Q: The target is a DUF302 domain-containing protein: MSYYFTKTIEANFEDAIEKVTQALKSEGFGVLTEIDVKETLKKKLDVDFKKYKILGACNPPYAYKALQAEDKIGTMLPCNVIVIEQEENKIEVAAVDPVASMQAIKNESLSPIAGEIQAKLRKVIDSL

The starting nanobody, numbered sequentially along its chain, is: QVQLVESGGGSVQAGGSLRLSCVASGDTFFIRAMGWFRQAPGKEREGVAALHRLSGDTYYADSVKGRFTVSLDNAKNTVYLQMNSLKPEDTALYYCAAITVYSSKVLKPEKYDYWGQGTQVTVSA

A: All structures and binding outcomes here come from computation rather than measurement.

Q: The first round puts F29Y+S103Y into the nanobody. Its F29, in CDR1, rests against target G30, L32, C58 and P60, while S103, in CDR3, has no lasting contact. What happens?

A: The pair is predicted to impair binding, so the starting design remains the baseline. Y29 keeps those neighbors and hydrogen-bonds to the target's C58 backbone, while Y103 finds no partner. A hydroxyl may be costly to bury in this largely nonpolar patch, but either replacement could be responsible.

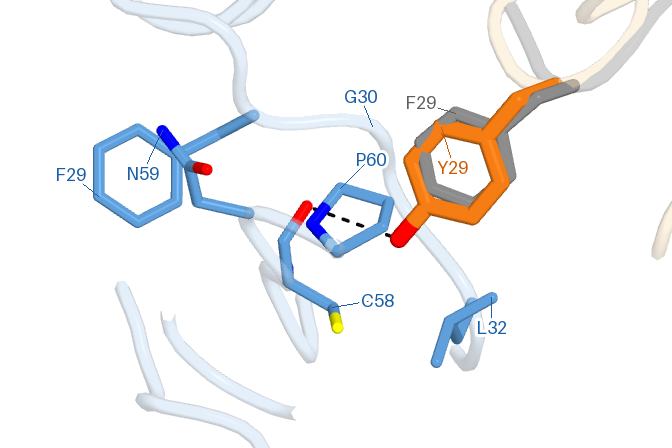
Binder F29Y near target G30, L32, C58 and P60, with the old side chain gray, the new one orange and target residues blue. Only one of the repeated predictions is pictured each time, with dashes for its possible hydrogen bonds; the text follows the consensus of the predictions, so the two can differ.

Q: Next is R32Q+Y102I. In CDR1, R32 touches target V31 and forms a salt bridge with E34. In CDR3, Y102 hydrogen-bonds to target E14 and lies against E14, I17 and T21.

A: Predicted affinity is higher, and this becomes the baseline. Q32 only grazes V31. I102 gives up E14, keeps I17 and a backbone hydrogen bond to T21, and reaches V31, while binder S103 gains a hydrogen bond to target E18. A branched aliphatic side chain plausibly suits the hydrophobic surface between helix and strand, though the credit belongs to the pair.

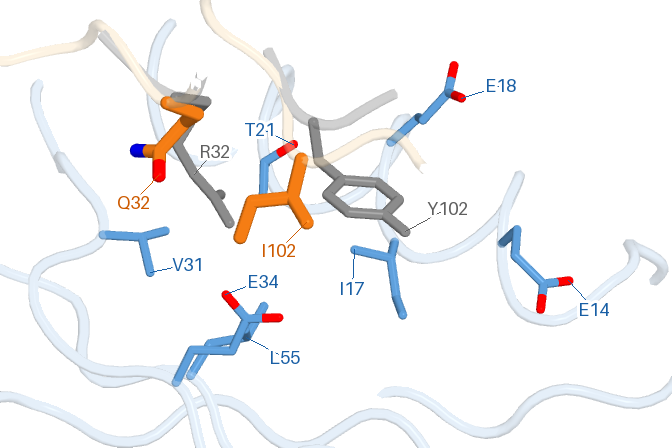
Binder Y102I and R32Q with target E14, I17, T21, V31 and E34.

Q: What about I99L+S104F, both in CDR3? I99 makes no sustained contact, and S104 just brushes target E14.

A: This is computed to be favorable, and both are carried forward. L99 stays off the interface, while F104 lies against target E14 and I17. The ring probably covers helix surface that serine is too small to reach, although L99 could contribute indirectly.

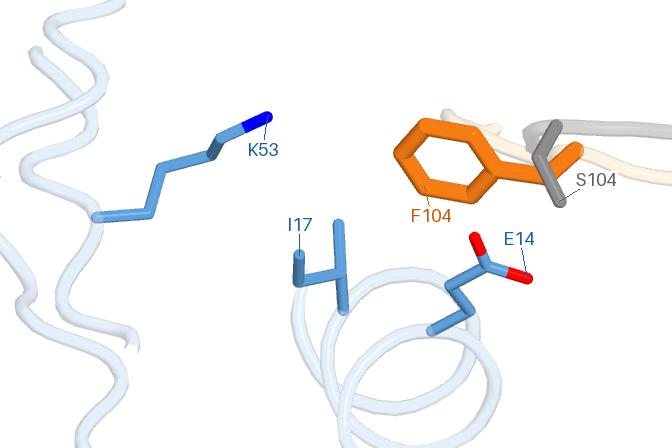
Binder S104F beside target E14 and I17.

Q: Now F30Y+D57S. Binder F30, in CDR1, sits against target K25, G28, F29 and G30; D57, in CDR2, has no regular partner.

A: Predicted affinity is essentially unchanged, and the baseline stays. Y30 hydrogen-bonds to the target's G28 backbone but loses K25, and binder V101 slips off target E18. S57 remains uninvolved. The gain and losses may cancel.

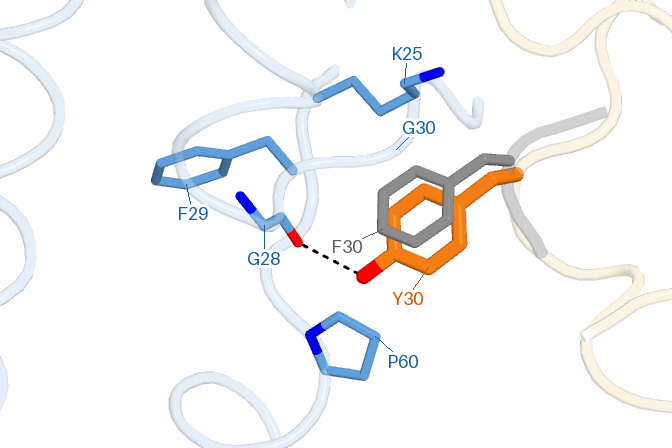
Binder F30Y beside target K25, G28, F29 and G30.

Q: And F30Y+I102R? Binder F30 covers that same target loop, and I102 touches target I17, T21 and V31.

A: The combination is computed to be unfavorable and is dropped. Y30 behaves as before. R102 trades V31 for a salt bridge with target E34, but comes close to positively charged K53. Binder V101 also loses target T21, and S103 loses E18. Since F30Y is tolerated in the previous round, arginine is the likelier cause, bringing charge into a hydrophobic site.

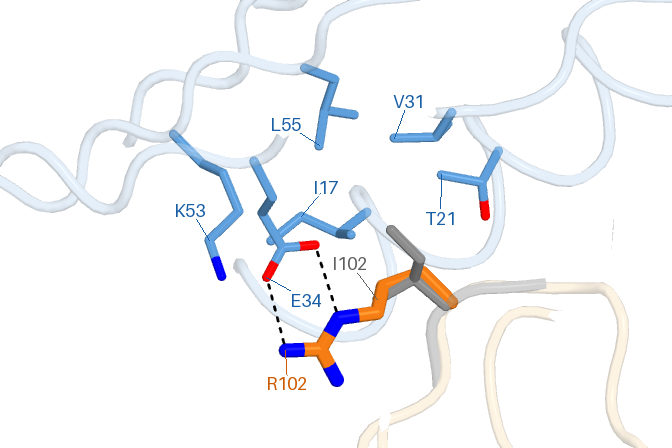
Binder I102R among target I17, T21, V31, E34 and K53.

Q: How does F29Y+S55G fare? Binder F29 lies on target G30, L32, C58 and P60, and S55, in CDR2, skims target E34.

A: Predicted affinity is lower, so neither is kept. Y29 again bonds to the target's C58 backbone but no longer packs against that residue. G55 has no partner, and binder S103 loses target E18. Both pairs containing F29Y fall behind, suggesting that this patch prefers a ring without a hydroxyl.

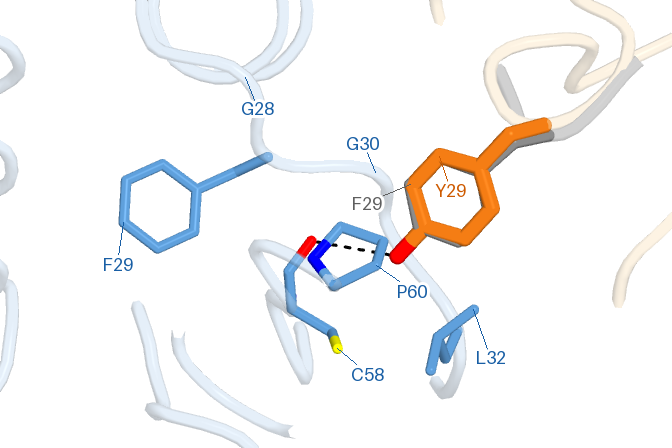
Binder F29Y with target G30, L32, C58 and P60.

Q: Then comes F29R+I102L, replacing the binder's ring on target L32 and P60 and its isoleucine on target I17, T21 and V31.

A: This is predicted to impair binding severely and is discarded. R29 only grazes target G28, G30, P60 and P61. L102 keeps I17 and T21 but misses V31, and binder Q32 loses a hydrogen bond that it makes to the V31 backbone in the baseline. Weakened hydrophobic packing at both sites is the likely explanation.

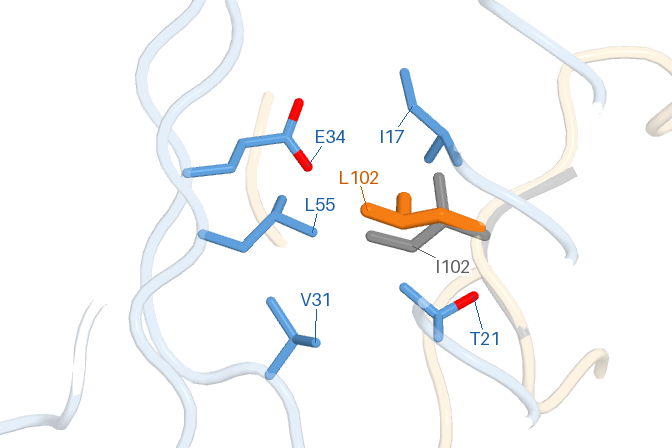
Binder I102L near target I17, T21 and V31.

Q: What of F30Y+A33S, both in CDR1? Binder F30 contacts target K25 and G28 through G30, while A33 has no stable contact.

A: The pair is computed to be about neutral, leaving the baseline in place. Y30 retains all those neighbors and adds the G28 backbone hydrogen bond; S33 stays clear of the target. The ring seems to do the work, with little benefit from the hydroxyl.

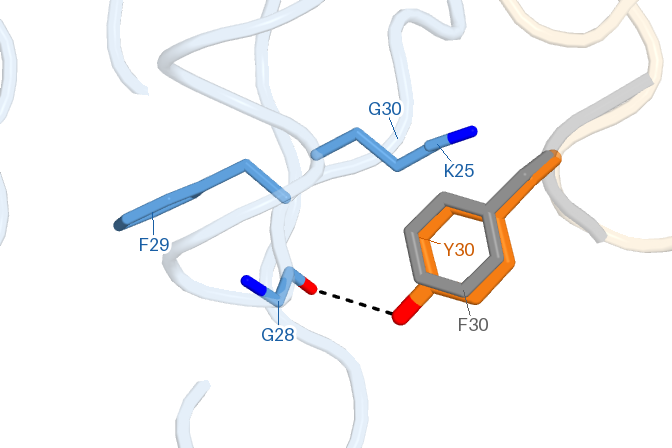
Binder F30Y against target K25, G28, F29 and G30.

Q: Consider F30I+V101I. Binder F30 rests on the target loop around G28, and V101, in CDR3, meets the target helix at E18, T21 and Q22.

A: Predicted affinity is far lower, and the baseline holds. I101 keeps valine's partners, but I30 loses its hold on the target, and neighboring binder F29 comes away from target L32 and C58. A new salt bridge from binder K105 to target D15 does not compensate. Hydrophobicity alone seems insufficient at position 30, where a flat ring can lie along the glycine-rich backbone.

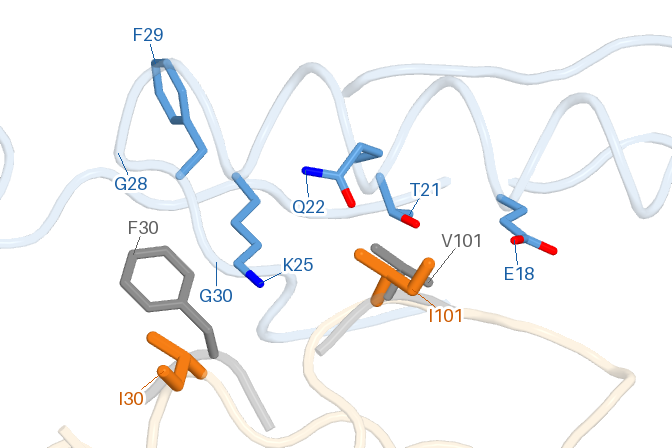
Binder V101I and F30I with target E18, T21, Q22, K25, G28 and G30.

Q: How about A33S+H52R? Neither A33 in CDR1 nor H52 in CDR2 touches the target consistently.

A: These are predicted to improve binding, and both enter the baseline. R52 forms a salt bridge with target E34, despite the like charge of target K53 nearby. S33 still has no partner, and binder S103 packs less against target E18. A33S brings no gain alongside F30Y, so the salt bridge is the probable source.

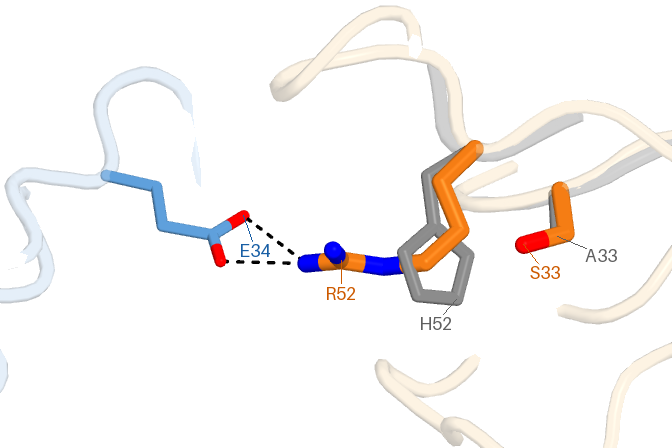
Binder H52R and A33S, shown with target E34.

Q: Next, F30G+S103G removes the binder's ring from target K25 and the G28 loop, along with a serine that lightly touches target E18.

A: The result is computed to be strongly unfavorable and is set aside. G30 of the binder makes no lasting contact, G103 remains marginal, and V101 loses target E18. The missing ring is the obvious suspect, though glycines may also loosen both binder loops.

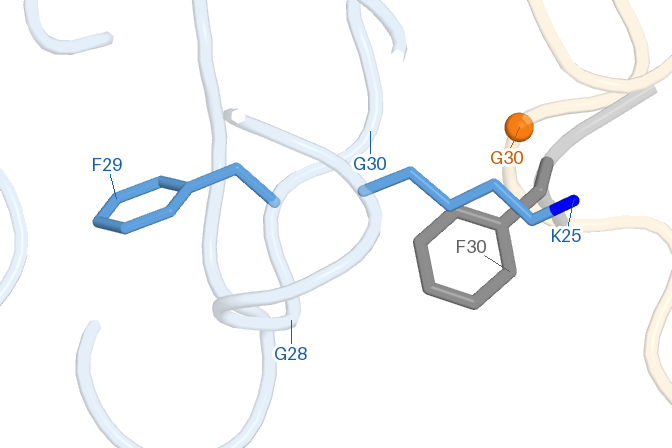
Binder F30G opposite target K25, G28, F29 and G30.

Q: What does R53K+S103E do? Binder R53, in CDR2, has only a glancing contact with target V31, as S103 does with target E18.

A: It lowers predicted affinity and is not adopted. Binder K53 loses touch with the target, and E103 places its negative charge near target E18. Repulsion between the glutamates is a plausible cause.

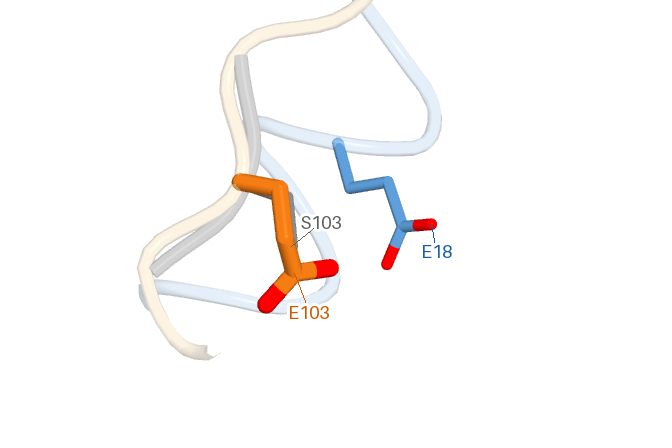
Binder S103E next to target E18.

Q: And F30Y+F104L? Binder F30 lies along target K25 and the G28 loop, and F104 covers target E14 and I17.

A: Binding is predicted to be impaired, so the baseline is retained. Y30 keeps its neighbors and bonds to the G28 backbone, and binder S103 regains packing against target E18, but L104 reaches only E14. With F30Y tolerated in other pairs, the loss of I17 probably matters most, which supports a large ring at 104.

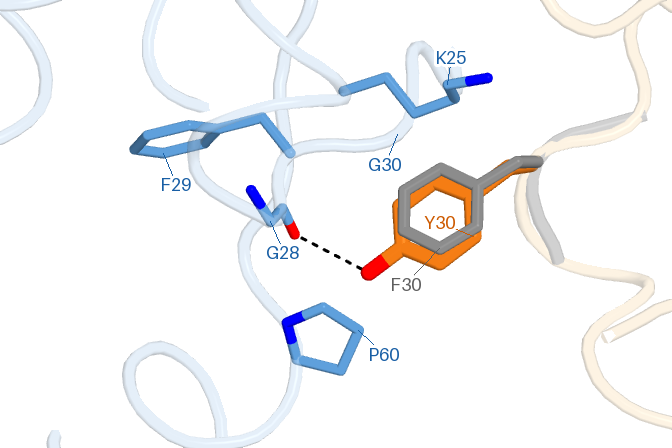
Binder F30Y with target K25, G28, F29 and G30.

Q: Now F30S+V101S, where binder F30 packs against the G28 loop and V101 against target E18, T21 and Q22.

A: Predicted affinity is much lower, and the pair is rejected. S30 loses contact and S101 merely brushes T21 and Q22, although binder D113 gains a salt bridge with target K25. Small polar side chains apparently cannot replace the nonpolar surface these positions supply.

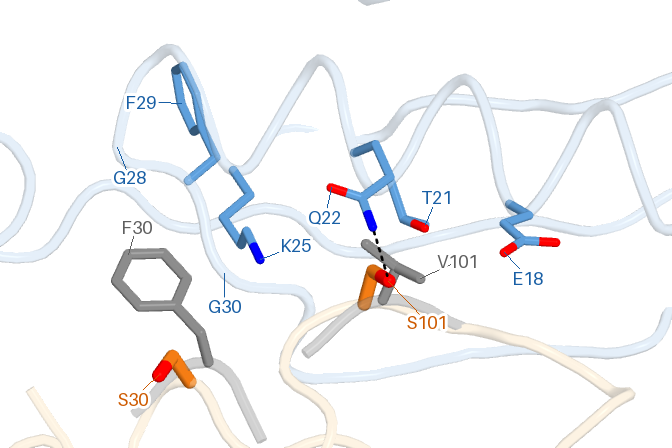
Binder V101S and F30S near target E18, T21, Q22, K25 and G28.

Q: In CDR2, what about L54D+S55G? L54 stretches along the target strand from V31 to E34, and S55 grazes E34.

A: That is computed to be highly unfavorable, and the baseline stands. D54 only skims target L32 and T33, and G55 has no partner; binder S103 picks up some packing on target E18. Aspartate probably fails to cover the strand because it is short and charged, and acidic E34 is close by.

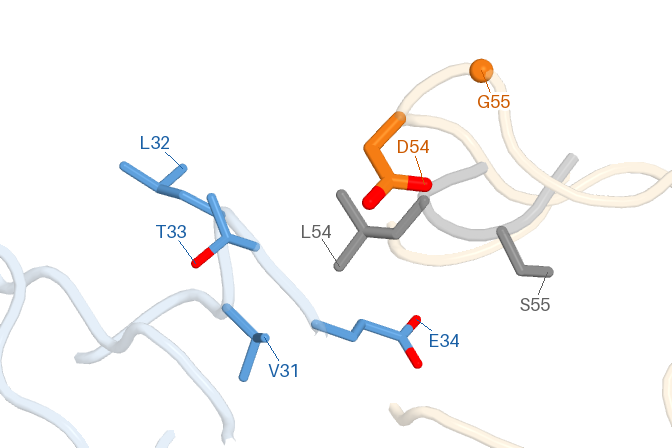
Binder L54D and S55G along target V31, L32, T33 and E34.

Q: How does F30G+L54H compare? Binder F30 covers the G28 loop, and L54 the adjoining target strand, V31 through E34.

A: It is predicted to impair binding and is left behind. The glycine makes no steady contact, and binder V101 loses target E18. H54 packs only against L32 but hydrogen-bonds to the backbone of target V31 and L32. Those bonds might explain why the drop is smaller than with F30G+S103G, but the partner replacements differ, so this is uncertain.

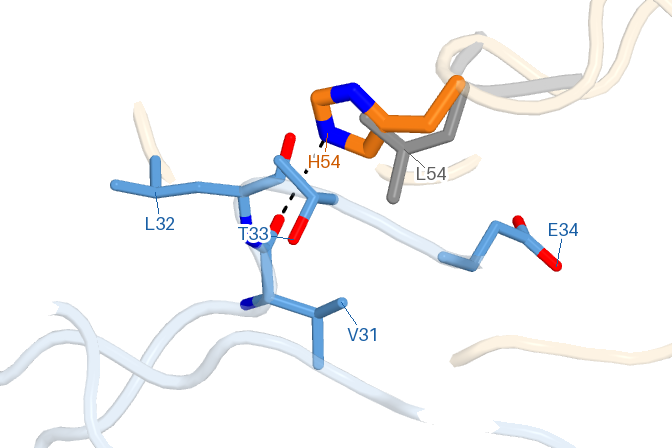
Binder L54H beside target V31, L32, T33 and E34.

Q: Then R52Y+T100D. Binder R52 pairs with target E34, and T100, in CDR3, both touches and hydrogen-bonds to target K25.

A: Predicted affinity is sharply lower, so neither survives. Y52 has no stable partner, while D100 stays against K25 and forms a salt bridge with it. Losing the E34 pairing probably hurts, but a cost from aspartate cannot be excluded.

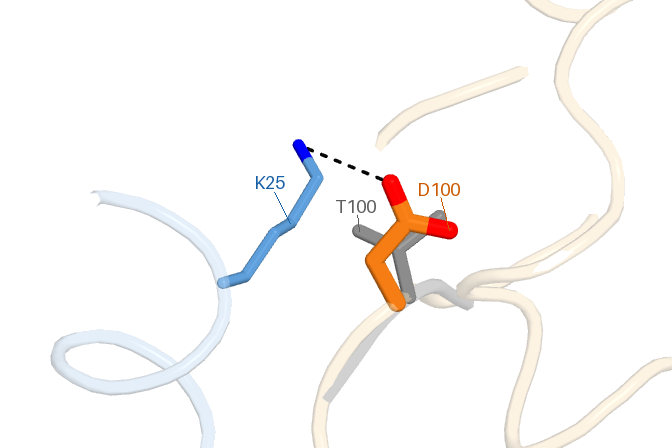
Binder T100D facing target K25.

Q: And R52I+V101G, which replaces the binder's arginine at target E34 and its valine on target E18, T21 and Q22?

A: This is computed to be very unfavorable and is not kept. No reliable bound arrangement emerges, so new contacts cannot be described. Removing a salt bridge and helix packing together may simply leave too little to position the nanobody.

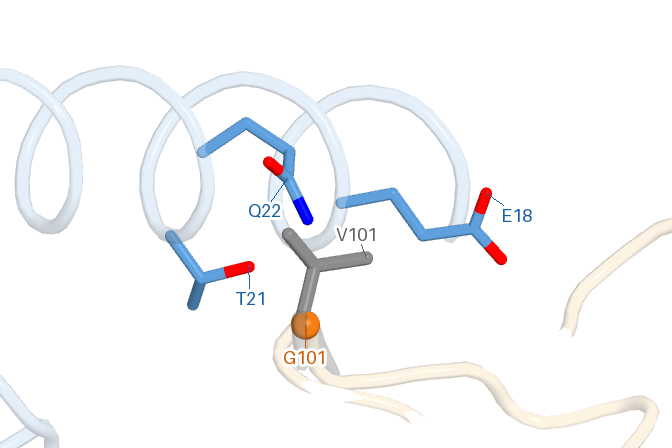
Binder V101G with target E18, T21 and Q22.

Q: Which design comes out best overall?

A: The baseline carrying R32Q+A33S+H52R+I99L+Y102I+S104F. Its predicted affinity is far higher than the starting design's, and its interface is modelled with confidence: QVQLVESGGGSVQAGGSLRLSCVASGDTFFIQSMGWFRQAPGKEREGVAALRRLSGDTYYADSVKGRFTVSLDNAKNTVYLQMNSLKPEDTALYYCAALTVISFKVLKPEKYDYWGQGTQVTVSA

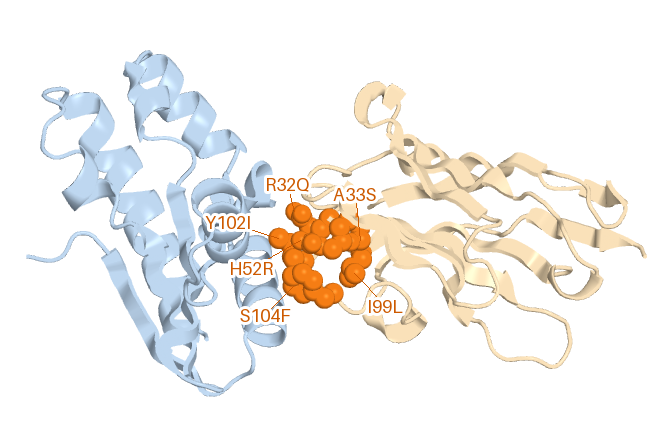
The whole final complex, with the target pale blue, the binder pale orange and side chains that differ from the start as orange spheres.

Q: What does this target want from a binder?

A: The predictions favor broad nonpolar coverage with a few polar anchors, bearing in mind that paired replacements leave individual contributions uncertain. In CDR1, that means phenylalanine at 29 against target G30, L32 and P60, and phenylalanine or tyrosine at 30 along K25 and the G28 loop. In CDR2, it means leucine at 54 on the V31 to E34 strand and arginine at 52 for E34. In CDR3, it means valine at 101 on the target helix, isoleucine at 102 spanning I17, T21 and V31, and phenylalanine at 104 over E14 and I17. Binder Q32, T100 and K111 add polar links to the target's V31 backbone, K25 and E18 respectively.

The predictions argue against losing the ring at binder position 30, shrinking 101 or 104, putting charge at 29, 54 or 102, and placing an acid at 103 beside target E18. A new hydrogen bond or salt bridge is seldom expected to make up for lost packing.